The target is adenosylhomocysteine nucleosidase from Eubacteriales, and the binder is a nanobody. The site is a pocket of strands and loops, bordered by helices. All structures and binding effects described here come from computation, not from experiment.

Target sequence: MNKILIVSALYQEIEAVEHYIEGKSDWKKISANWYVNDKSKKEVFVKVLGVGKVNAAIGTTDAINQVNPDLIVNVGVAGGLDDKLSVGSLVIGTDYVQVDLKTILPENMPVINDTPDYIIEKLSEIAKKKALDYKTGRIATGDFVLYEGRKRRQIKREYNPLAFDMETAAVAQVATAKGIDFVGIRSFSDMANKKTITKLSSNIQKGKNQELRKKVFSEPVELILDYIDIA

Starting nanobody: QVQLQESGGGLVQPGGSLRLSCAASGFTFIFALESWVRQAPGEGREWVSTIVVIGGSTYYADSVEGRFTIARDNVKNTLYLLMDSLKSDDTAVYYCARLEVLHLVVLNEYWGQGTQVTVSS

Here is the predicted structure of the unmutated complex.
Amino acid sequence: MNKILIVSALYQEIEAVEHYIEGKSDWKKISANWYVNDKSKKEVFVKVLGVGKVNAAIGTTDAINQVNPDLIVNVGVAGGLDDKLSVGSLVIGTDYVQVDLKTILPENMPVINDTPDYIIEKLSEIAKKKALDYKTGRIATGDFVLYEGRKRRQIKREYNPLAFDMETAAVAQVATAKGIDFVGIRSFSDMANKKTITKLSSNIQKGKNQELRKKVFSEPVELILDYIDIA
Amino acid sequence: QVQLQESGGGLVQPGGSLRLSCAASGFTFIFALESWVRQAPGEGREWVSTIVVIGGSTYYADSVEGRFTIARDNVKNTLYLLMDSLKSDDTAVYYCARLEVLHLVVLNEYWGQGTQVTVSS
């Protein structure tokens, strides 16, 4: 594993790559979005995809054609769907589903299983060492923001996911179609419910905006880069 | 750039009604929360109401629930606040605000200039 492609919907979700590398003497920036570790000879490429499944598929395919990576990593934030996790918790993806794509295709299209077990195991060992609050499990994807109670309960019953986002399963589908290993790593920015919307609304008063934003955006990036440094 | 412009404020008697408007333009994201926030003289900002731009879910502060209605015309990109049964303590400058969000994380926050509502006691 020598070429790693890290993708996210927005720059804010991967900006920590630059900060991580700036603090490390072994890493060098070759150009925008391209970094090399002089010790391991591993290369990291980054790509901002845009929001949603179509943008994710286009941007991932373009980046694969340019980079020919050995591993694709999708980082970013997600809504939490597990009762034992909270805002700031992290999910390491094991499998991926699209909740708004009803299959008329081969049965495995709704569930993508392109994350190797050894990657999940190694990331989990690092997460434990960092004392992170995390789980491994299913990430669900759809082209909508999830906050309504009925829809949330339906998705939990039907798919049993740990997290919900708008890109991961689309990136996973592209990776599978290209025969490239994949992992999604997401941190919880919210618990995908109506209480999150009312909290954001009341926090608009500014005196209550204590920021978990930096940690939530950086933790998935830091986890994968720690893995790359060790592996 | 996002631009927000409020209108419709004025002087009204207690028990009266007003409709505030906020014309919006220059968006970079579809998913957003749009809110009314008010500030009375010498006081901090107080959240009034929020609408989810797509989907239309509405939320209200306890102090205004049942009296105020938030609405949005997505064709005109205009946010409204329909205020009924006005009280003297509703006197404030009313601002519209727009939060552009990704997975309910605030990325951008925009504010209008405000419009004065005065309820004479």
């Amino acid at each position: 594993m020598n070429k790693i492609l890290i993708v996210s919907a927005l720059y804010q979700e991967i900006e920590a790559v630059e900060h991580y590398i700036e603090g490390k003497s072994d890493w060098k920036k070759i150009s925008a979005n391209w970094y090399v570790n002089d010790k391991s000879k591993k290369e990291v490429f980054v790509k901002v995809l845009g929001v949603g499944k179509v943008n994710a598929a286009i941007g991932t395919t373009d980046a694969i054609n340019q980079v020919n990576p050995d591993l694709i990593v999708n980082v970013g934030v997600a809504g939490g769907l597990d009762d034992k996790l909270s805002v700031g918790s992290l999910v390491i993806g094991t499998d991926y589903v699209q909740v708004d794509l009803k299959t008329i295709l081969p049965e495995n299209m709704p569930v993508i299983n392109d994350t190797p077990d050894y990657i999940i195991e190694k990331l989990s060992e690092i997460a434990k060492k960092k004392a992170l609050d995390y789980k491994t499990g299913r990430i669900a994807t759809g082209d909508f923001v999830l906050y309504e109670g009925r829809k949330r309960r339906q998705i939990k019953r039907e798919y049993n996911p740990l997290a919900f986002d708008m890109e991961t399963a689309a990136v996973a589908q592209v990776a599978t179609a290209k025969g490239i290993d994949f992992v999604g790593i997401r941190s919880f920015s919210d618990m995908a419910n109506k209480k999150t919307i009312t909290k954001l609304s009341s926090n608009i008063q500014k005196g209550k905006n204590q920021e978990l934003r930096k940690k939530v955006f950086s933790e998935p990036v830091e986890l994968i880069l720690d893995y790359i440094d060790i592996a | 750039q996002v631009q927000l412009q409020e209108s419709g404020g004025g002087l009204v008697q207690p028990g009266g009604s007003l409709r505030l408007s906020c014309a919006a333009s220059g968006f970079t994201f579809i998913f957003a929360l749009e809110s009314w926030v008010r500030q009375a003289p010498g006081e901090g900002r107080e959240w009034v109401s929020t609408i989810v731009v797509i989907g239309g879910s509405t939320y209200y502060a306890d102090s205004v629930e049942g009296r105020f209605t938030i609405a949005r015309d997505n064709v005109k990109n205009t946010l409204y606040l329909l205020m009924d049964s006005l009280k003297s303590d509703d006197t404030a400058v009313y601002y519209c605000a727009r939060l552009e969000v990704l997975h309910l994380v605030v990325l951008n926050e925009y504010w209008g200039q405000g419009t004065q509502v005065t309820v004479s006691s």

Residues are numbered sequentially along each chain, not by an antibody scheme. Each variant is compared with the parent sequence, meaning the best design so far, and all swaps are in the binder.

Swapping alanine 97 to serine, at the base of CDR3, leaves predicted binding about the same. Neither residue keeps in contact with the target, so the added hydroxyl has no evident partner there. The parent sequence stays.

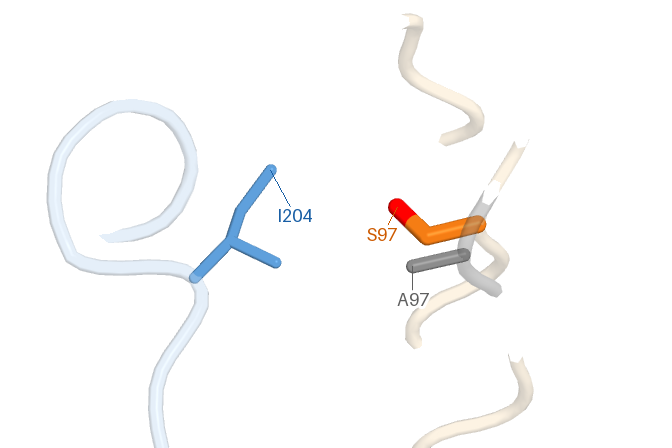
Alanine 97 to serine near target Ile204, with the old side chain gray, the new one orange and target residues blue. Throughout, dashed lines are the polar contacts of just the one model drawn; a bond that most other predictions lack is treated as absent in the text.

Valine 106 to glutamate in CDR3 scores level with the parent sequence and is not kept. Valine grazes target Leu200 and Arg213, whereas glutamate hydrogen-bonds to target Asn209. Other contacts come and go, with no net benefit.

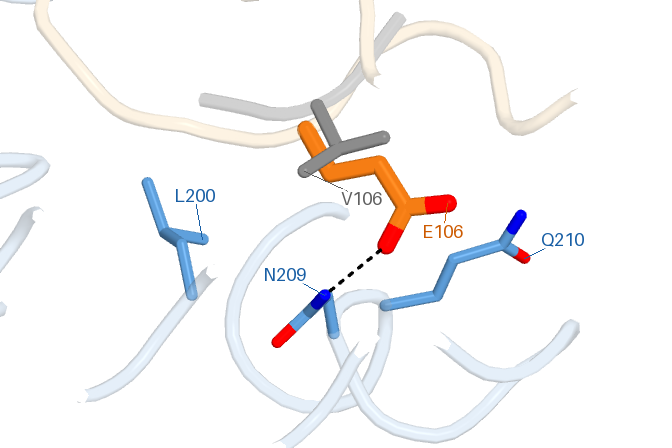
Valine 106 to glutamate, with target Leu200, Asn209 and Gln210.

A variant combining phenylalanine 29 to methionine, glycine 55 to serine and valine 105 to leucine has a neutral predicted effect and is set aside. Position 29 in CDR1 has no stable contact either way. Ser55 in CDR2 adds a hydrogen bond to target Tyr147, while Leu105 in CDR3 retains target Ser189, Arg213 and Phe217 but loses Val77. Gains and losses may cancel.

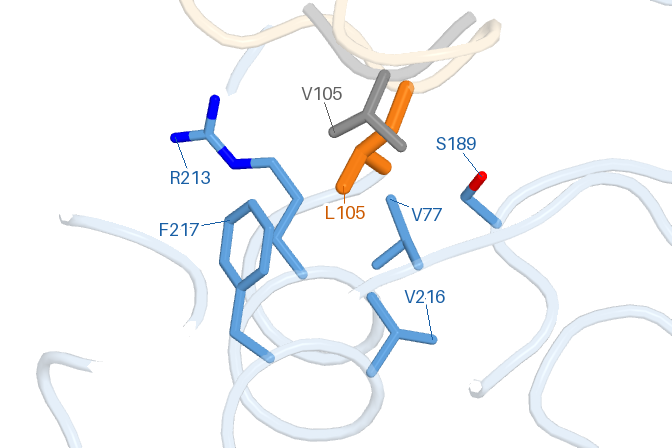
Valine 105 to leucine, with target Val77, Ser189, Arg213 and Phe217.

Isoleucine 54 to valine in CDR2 is expected neither to help nor to hurt, so isoleucine stays. Both side chains only brush target Tyr147, which probably makes the missing carbon unimportant.

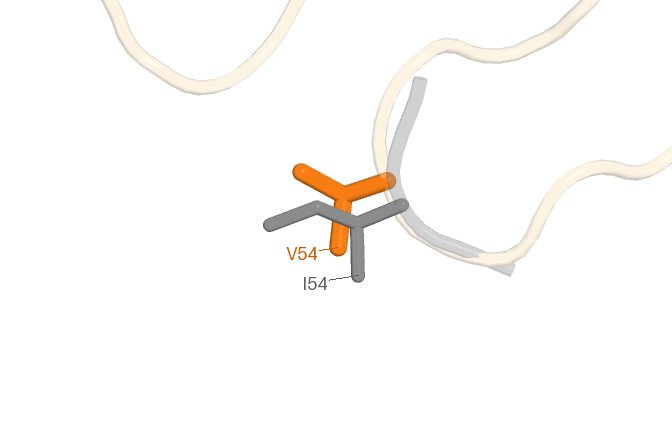
Isoleucine 54 to valine, with no target residue near enough to draw.

Leucine 104 to histidine in CDR3 is predicted to impair binding and is dropped. Leucine rests against target Val145, Asp190, Thr196 and Ile197. The variant cannot be placed reliably on the target, so its contacts are unknown, but a rigid, polar ring may fit this space poorly.

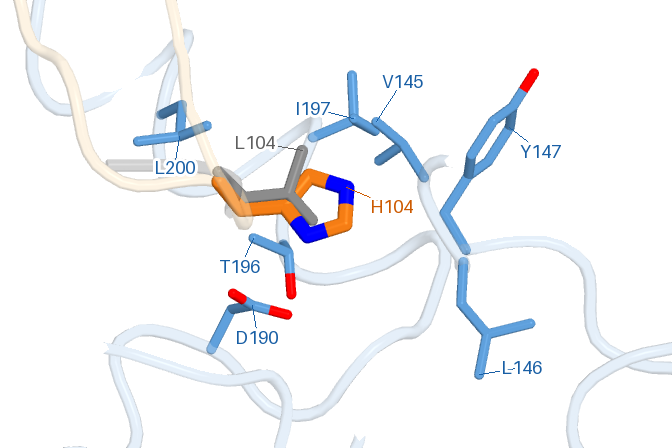
Leucine 104 to histidine, with target Val145, Asp190, Thr196 and Ile197.

With phenylalanine 31 to tyrosine, tyrosine 59 to serine and leucine 104 to arginine, the design scores far below the parent sequence, which stands. Beforehand, Phe31 in CDR1 meets target Val145 and Tyr147, and Tyr59 in CDR2 covers target Ile197 and Thr198. Afterwards there is no dependable model of the complex. A long, charged residue at 104 is a plausible cause, though the swaps cannot be separated.

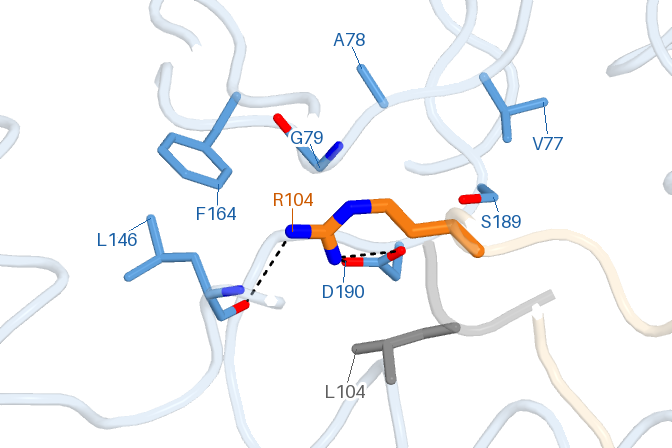
Leucine 104 to arginine, with target Val77, Phe164, Ser189 and Asp190.

Changing leucine 107 to tryptophan in CDR3 makes little predicted difference and is not carried forward. Tryptophan keeps leucine's contacts with target Leu10 and Phe217, reaches Gln12 and adds a backbone hydrogen bond to Arg213. Touching more of the target does not necessarily improve a design.

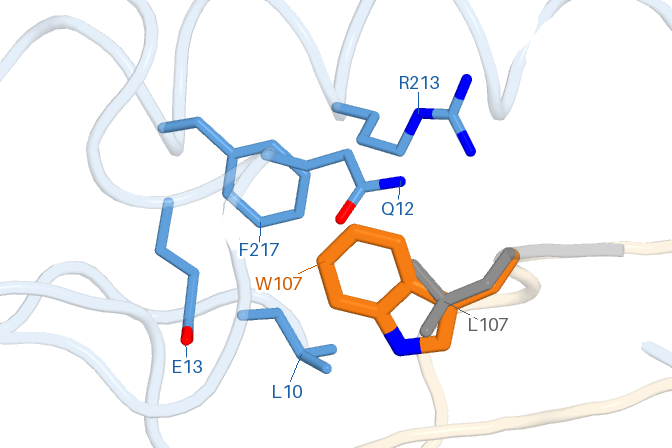
Leucine 107 to tryptophan, with target Leu10, Gln12, Arg213 and Phe217.

For phenylalanine 31 to tyrosine, histidine 103 to alanine and leucine 104 to isoleucine together, the predicted effect is negative, and none is kept. In the parent sequence, His103 of CDR3 lies against target Val77, Asp165 and Met166. The variant's placement is uncertain. Alanine may leave that space empty, or isoleucine's branching may hinder the loop.

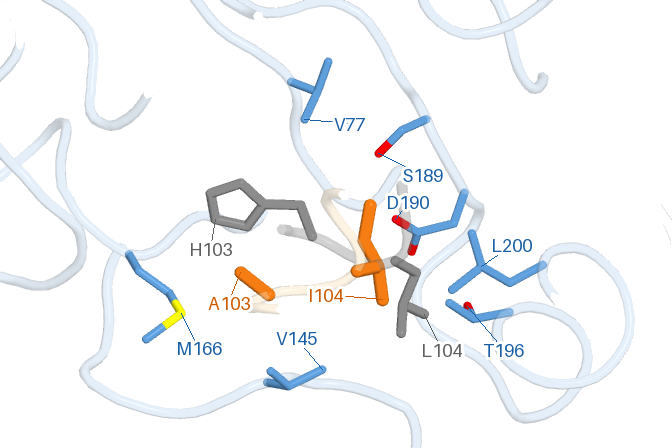
Histidine 103 to alanine and leucine 104 to isoleucine, with target Val77, Val145, Met166 and Asp190.

Leucine 102 to tyrosine in CDR3 is predicted to improve binding, and this variant becomes the parent sequence. Tyrosine retains leucine's contacts with target Leu10, Glu13 and Val51, adds Ala9 and Val77, and hydrogen-bonds to Glu167 and Arg186. A ring tipped with a hydroxyl appears to suit a pocket that mixes nonpolar and charged side chains.

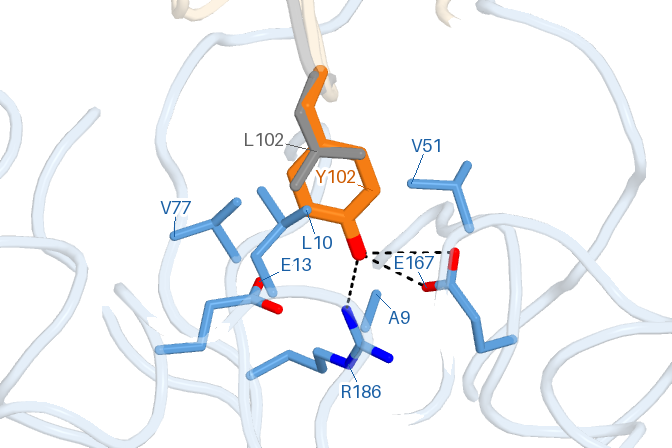
Leucine 102 to tyrosine, with target Leu10, Val51, Glu167 and Arg186.

Isoleucine 54 to valine, repeated in the new parent sequence, again scores about the same and is left out. Either residue still only skims target Tyr147.

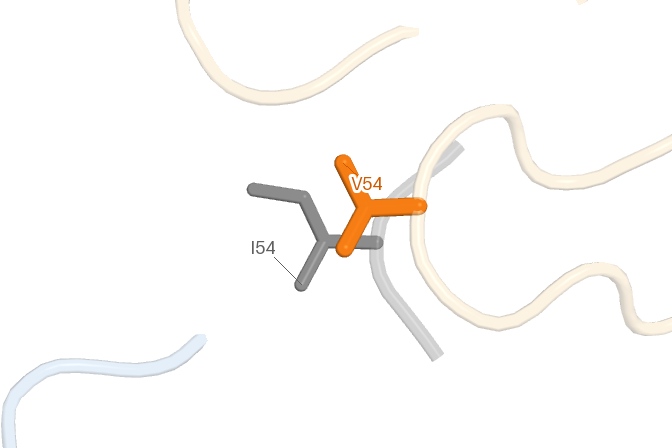
Isoleucine 54 to valine, without any target residue in drawing range.

Swapping leucine 104 to glycine is expected to help, and it joins Tyr102 in the parent sequence. Leucine's nonpolar contacts give way to backbone hydrogen bonds with target Ser189 and Asp190. Binder His103 gains a backbone hydrogen bond to target Tyr147, and binder Phe31 reaches target Val51, although binder Trp47 and Ser57 lose hydrogen bonds. Glycine's small size and flexibility may let the loop settle closer, which would also fit the poorer results with histidine, arginine and isoleucine here.

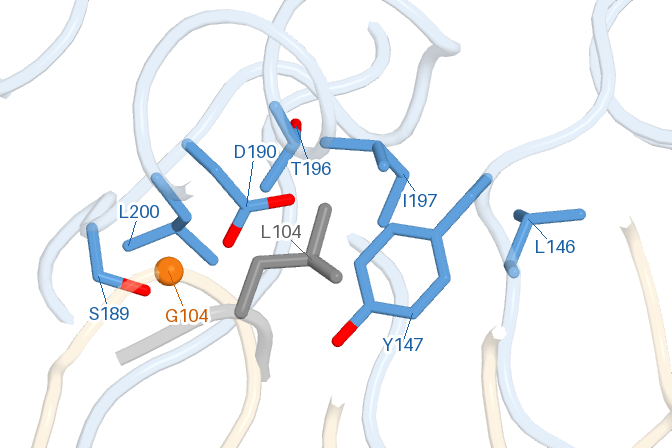
Leucine 104 to glycine, with target Tyr147, Ser189, Asp190 and Thr196.

The variant with serine 35 to proline, tyrosine 59 to valine and valine 106 to leucine scores above the parent sequence, and all three swaps are carried forward. Position 35 in CDR1 shifts its glancing contact from target Ile204 to Ser201. Val59 keeps target Ile197 and adds Lys194. Leu106 loses a backbone hydrogen bond to target Arg213 and only grazes that residue and Leu200. Elsewhere, binder Leu33 and Val101 now meet target Tyr147. The loops may sit better overall, but no single swap can be credited.

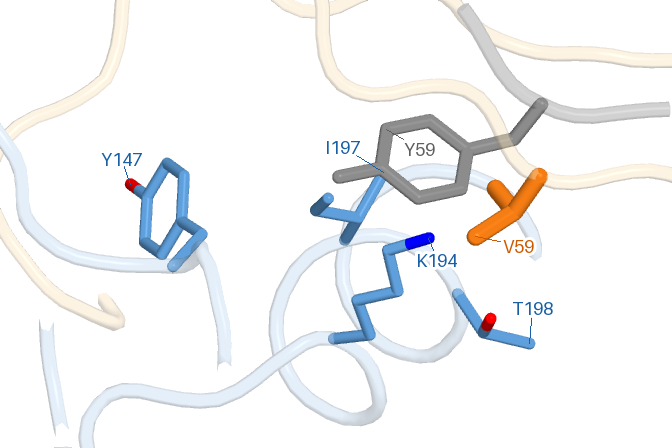
Tyrosine 59 to valine, with target Tyr147, Lys194, Ile197 and Thr198.

Together, histidine 103 to leucine, glycine 104 to leucine and leucine 106 to valine are expected to hurt greatly and are discarded. Leu103 trades target Phe164 for Met166 and loses the backbone hydrogen bond to Tyr147. Leu104 touches target Val145 and Thr196 and still bonds to Asp190, but not to Ser189. Val106 regains its backbone bond to target Arg213. Restored bulk at 104 probably contributes, though its share is unknown.

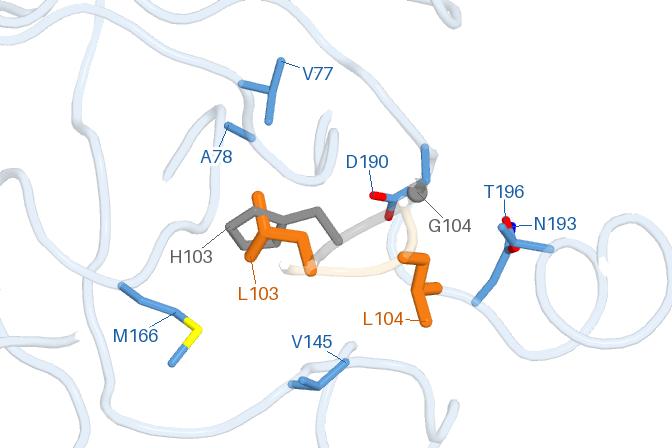
Histidine 103 to leucine and glycine 104 to leucine, with target Val77, Val145, Met166 and Asp190.

Combining valine 52 to serine, isoleucine 54 to valine and valine 101 to isoleucine has a negative predicted effect, so the parent sequence stays. Val52 in CDR2 sits against target Tyr147 and Ile197, and serine holds neither. Val54 is peripheral, and Ile101 in CDR3 meets target Tyr147 and Leu200 just as valine does. Lost nonpolar contact at 52 is the likeliest explanation, although this variant does not isolate it.

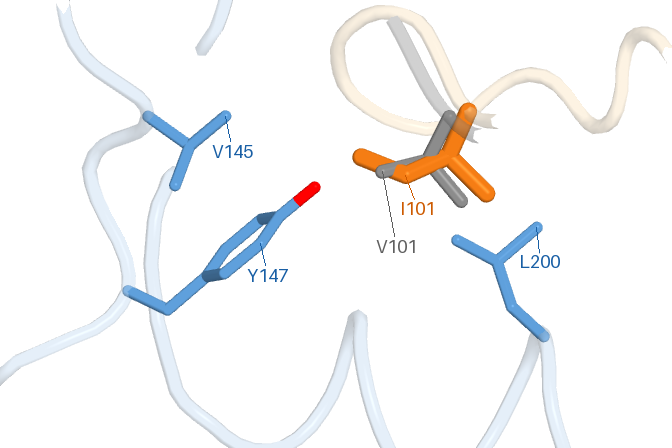
Valine 101 to isoleucine, with target Val145, Tyr147 and Leu200.

Reverting tyrosine 102 to leucine scores on a par with the parent sequence, which keeps tyrosine. Leucine touches target Leu10, Glu13 and Val77 but lacks the hydrogen bond to Glu167. The earlier advantage of tyrosine thus seems to depend on context. New contacts elsewhere, including a backbone hydrogen bond from binder Gly104 to target Asn209, may compensate.

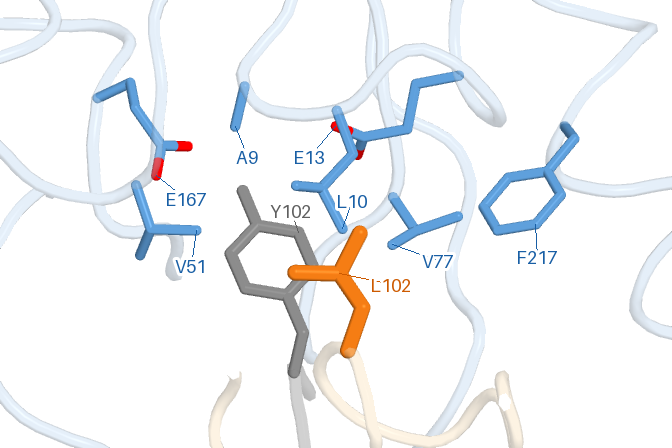
Tyrosine 102 to leucine, with target Leu10, Glu13, Val77 and Glu167.

On its own, phenylalanine 31 to tyrosine is predicted to be neutral and is not adopted. The ring stays against target Val51, Val145 and Met166 while losing Asp143 and Phe144. This suggests that the accompanying swaps caused the earlier losses with Tyr31, though the parent sequence has since changed.

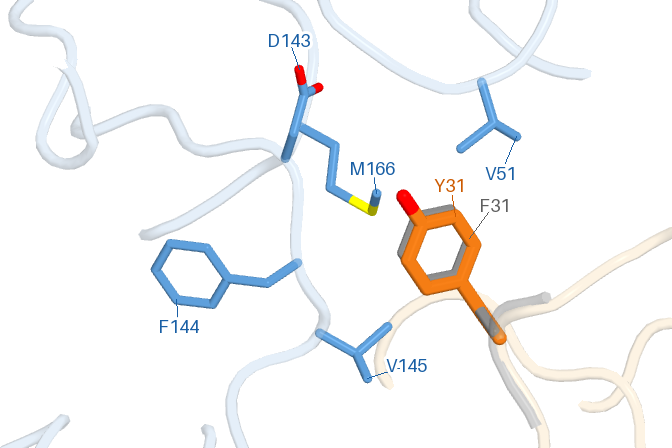
Phenylalanine 31 to tyrosine, with target Val51, Asp143, Phe144, Val145 and Met166.

Valine 52 to isoleucine scores below the parent sequence, so valine remains. Both residues contact target Tyr147 and Ile197, and binder Ser57 even gains target Glu148, so the contacts do not explain the loss. Taken with the serine variant, the result hints at a space closely matched to valine.

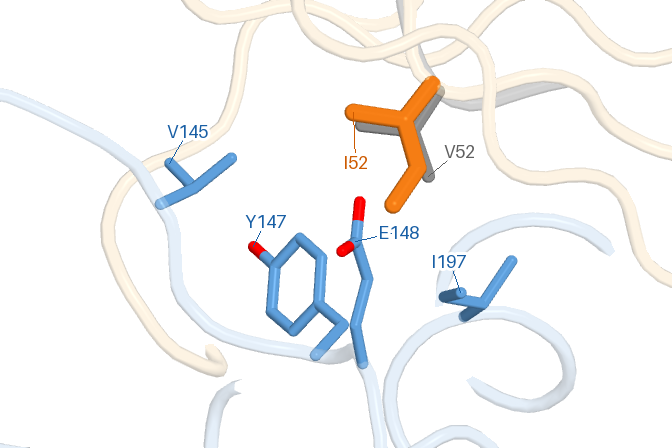
Valine 52 to isoleucine, with target Val145, Tyr147, Glu148 and Ile197.

The best design overall carries serine 35 to proline, tyrosine 59 to valine, leucine 102 to tyrosine, leucine 104 to glycine and valine 106 to leucine. It scores far above the starting nanobody, and its interface is predicted with confidence.

Final nanobody: QVQLQESGGGLVQPGGSLRLSCAASGFTFIFALEPWVRQAPGEGREWVSTIVVIGGSTVYADSVEGRFTIARDNVKNTLYLLMDSLKSDDTAVYYCARLEVYHGVLLNEYWGQGTQVTVSS

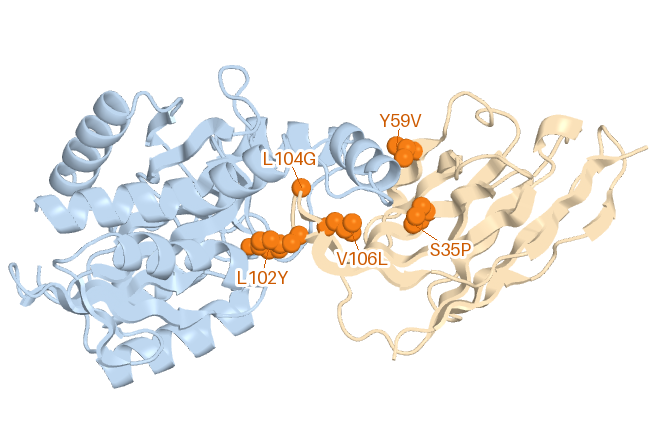
The whole final complex, with the target pale blue, the binder pale orange and side chains that differ from the start as orange spheres.

The predictions favor a binder whose CDR3 fills the pocket with side chains at 102 and 103 and offers bare backbone at 104. Tyrosine at 102 reaches target Glu167, though leucine does about as well in the final context. Histidine at 103 is worth keeping, but its replacements appear only alongside other swaps. Glycine at 104 bonds to target Ser189 and Asp190.

Around this core, the favored binder has an aromatic ring at 31 against target Val145 and Met166, and valine at 52 against target Tyr147 and Ile197. Its nonpolar Leu33, Val59 and Val101 help cover target Tyr147 and the neighboring helix, with Pro35, Val59 and Leu106 supported only as a set. Extra hydrogen bonds from binder positions 55, 106 or 107 bring no evident predicted gain. The main things to avoid are bulk at 104 and either a larger or a more polar side chain at 52.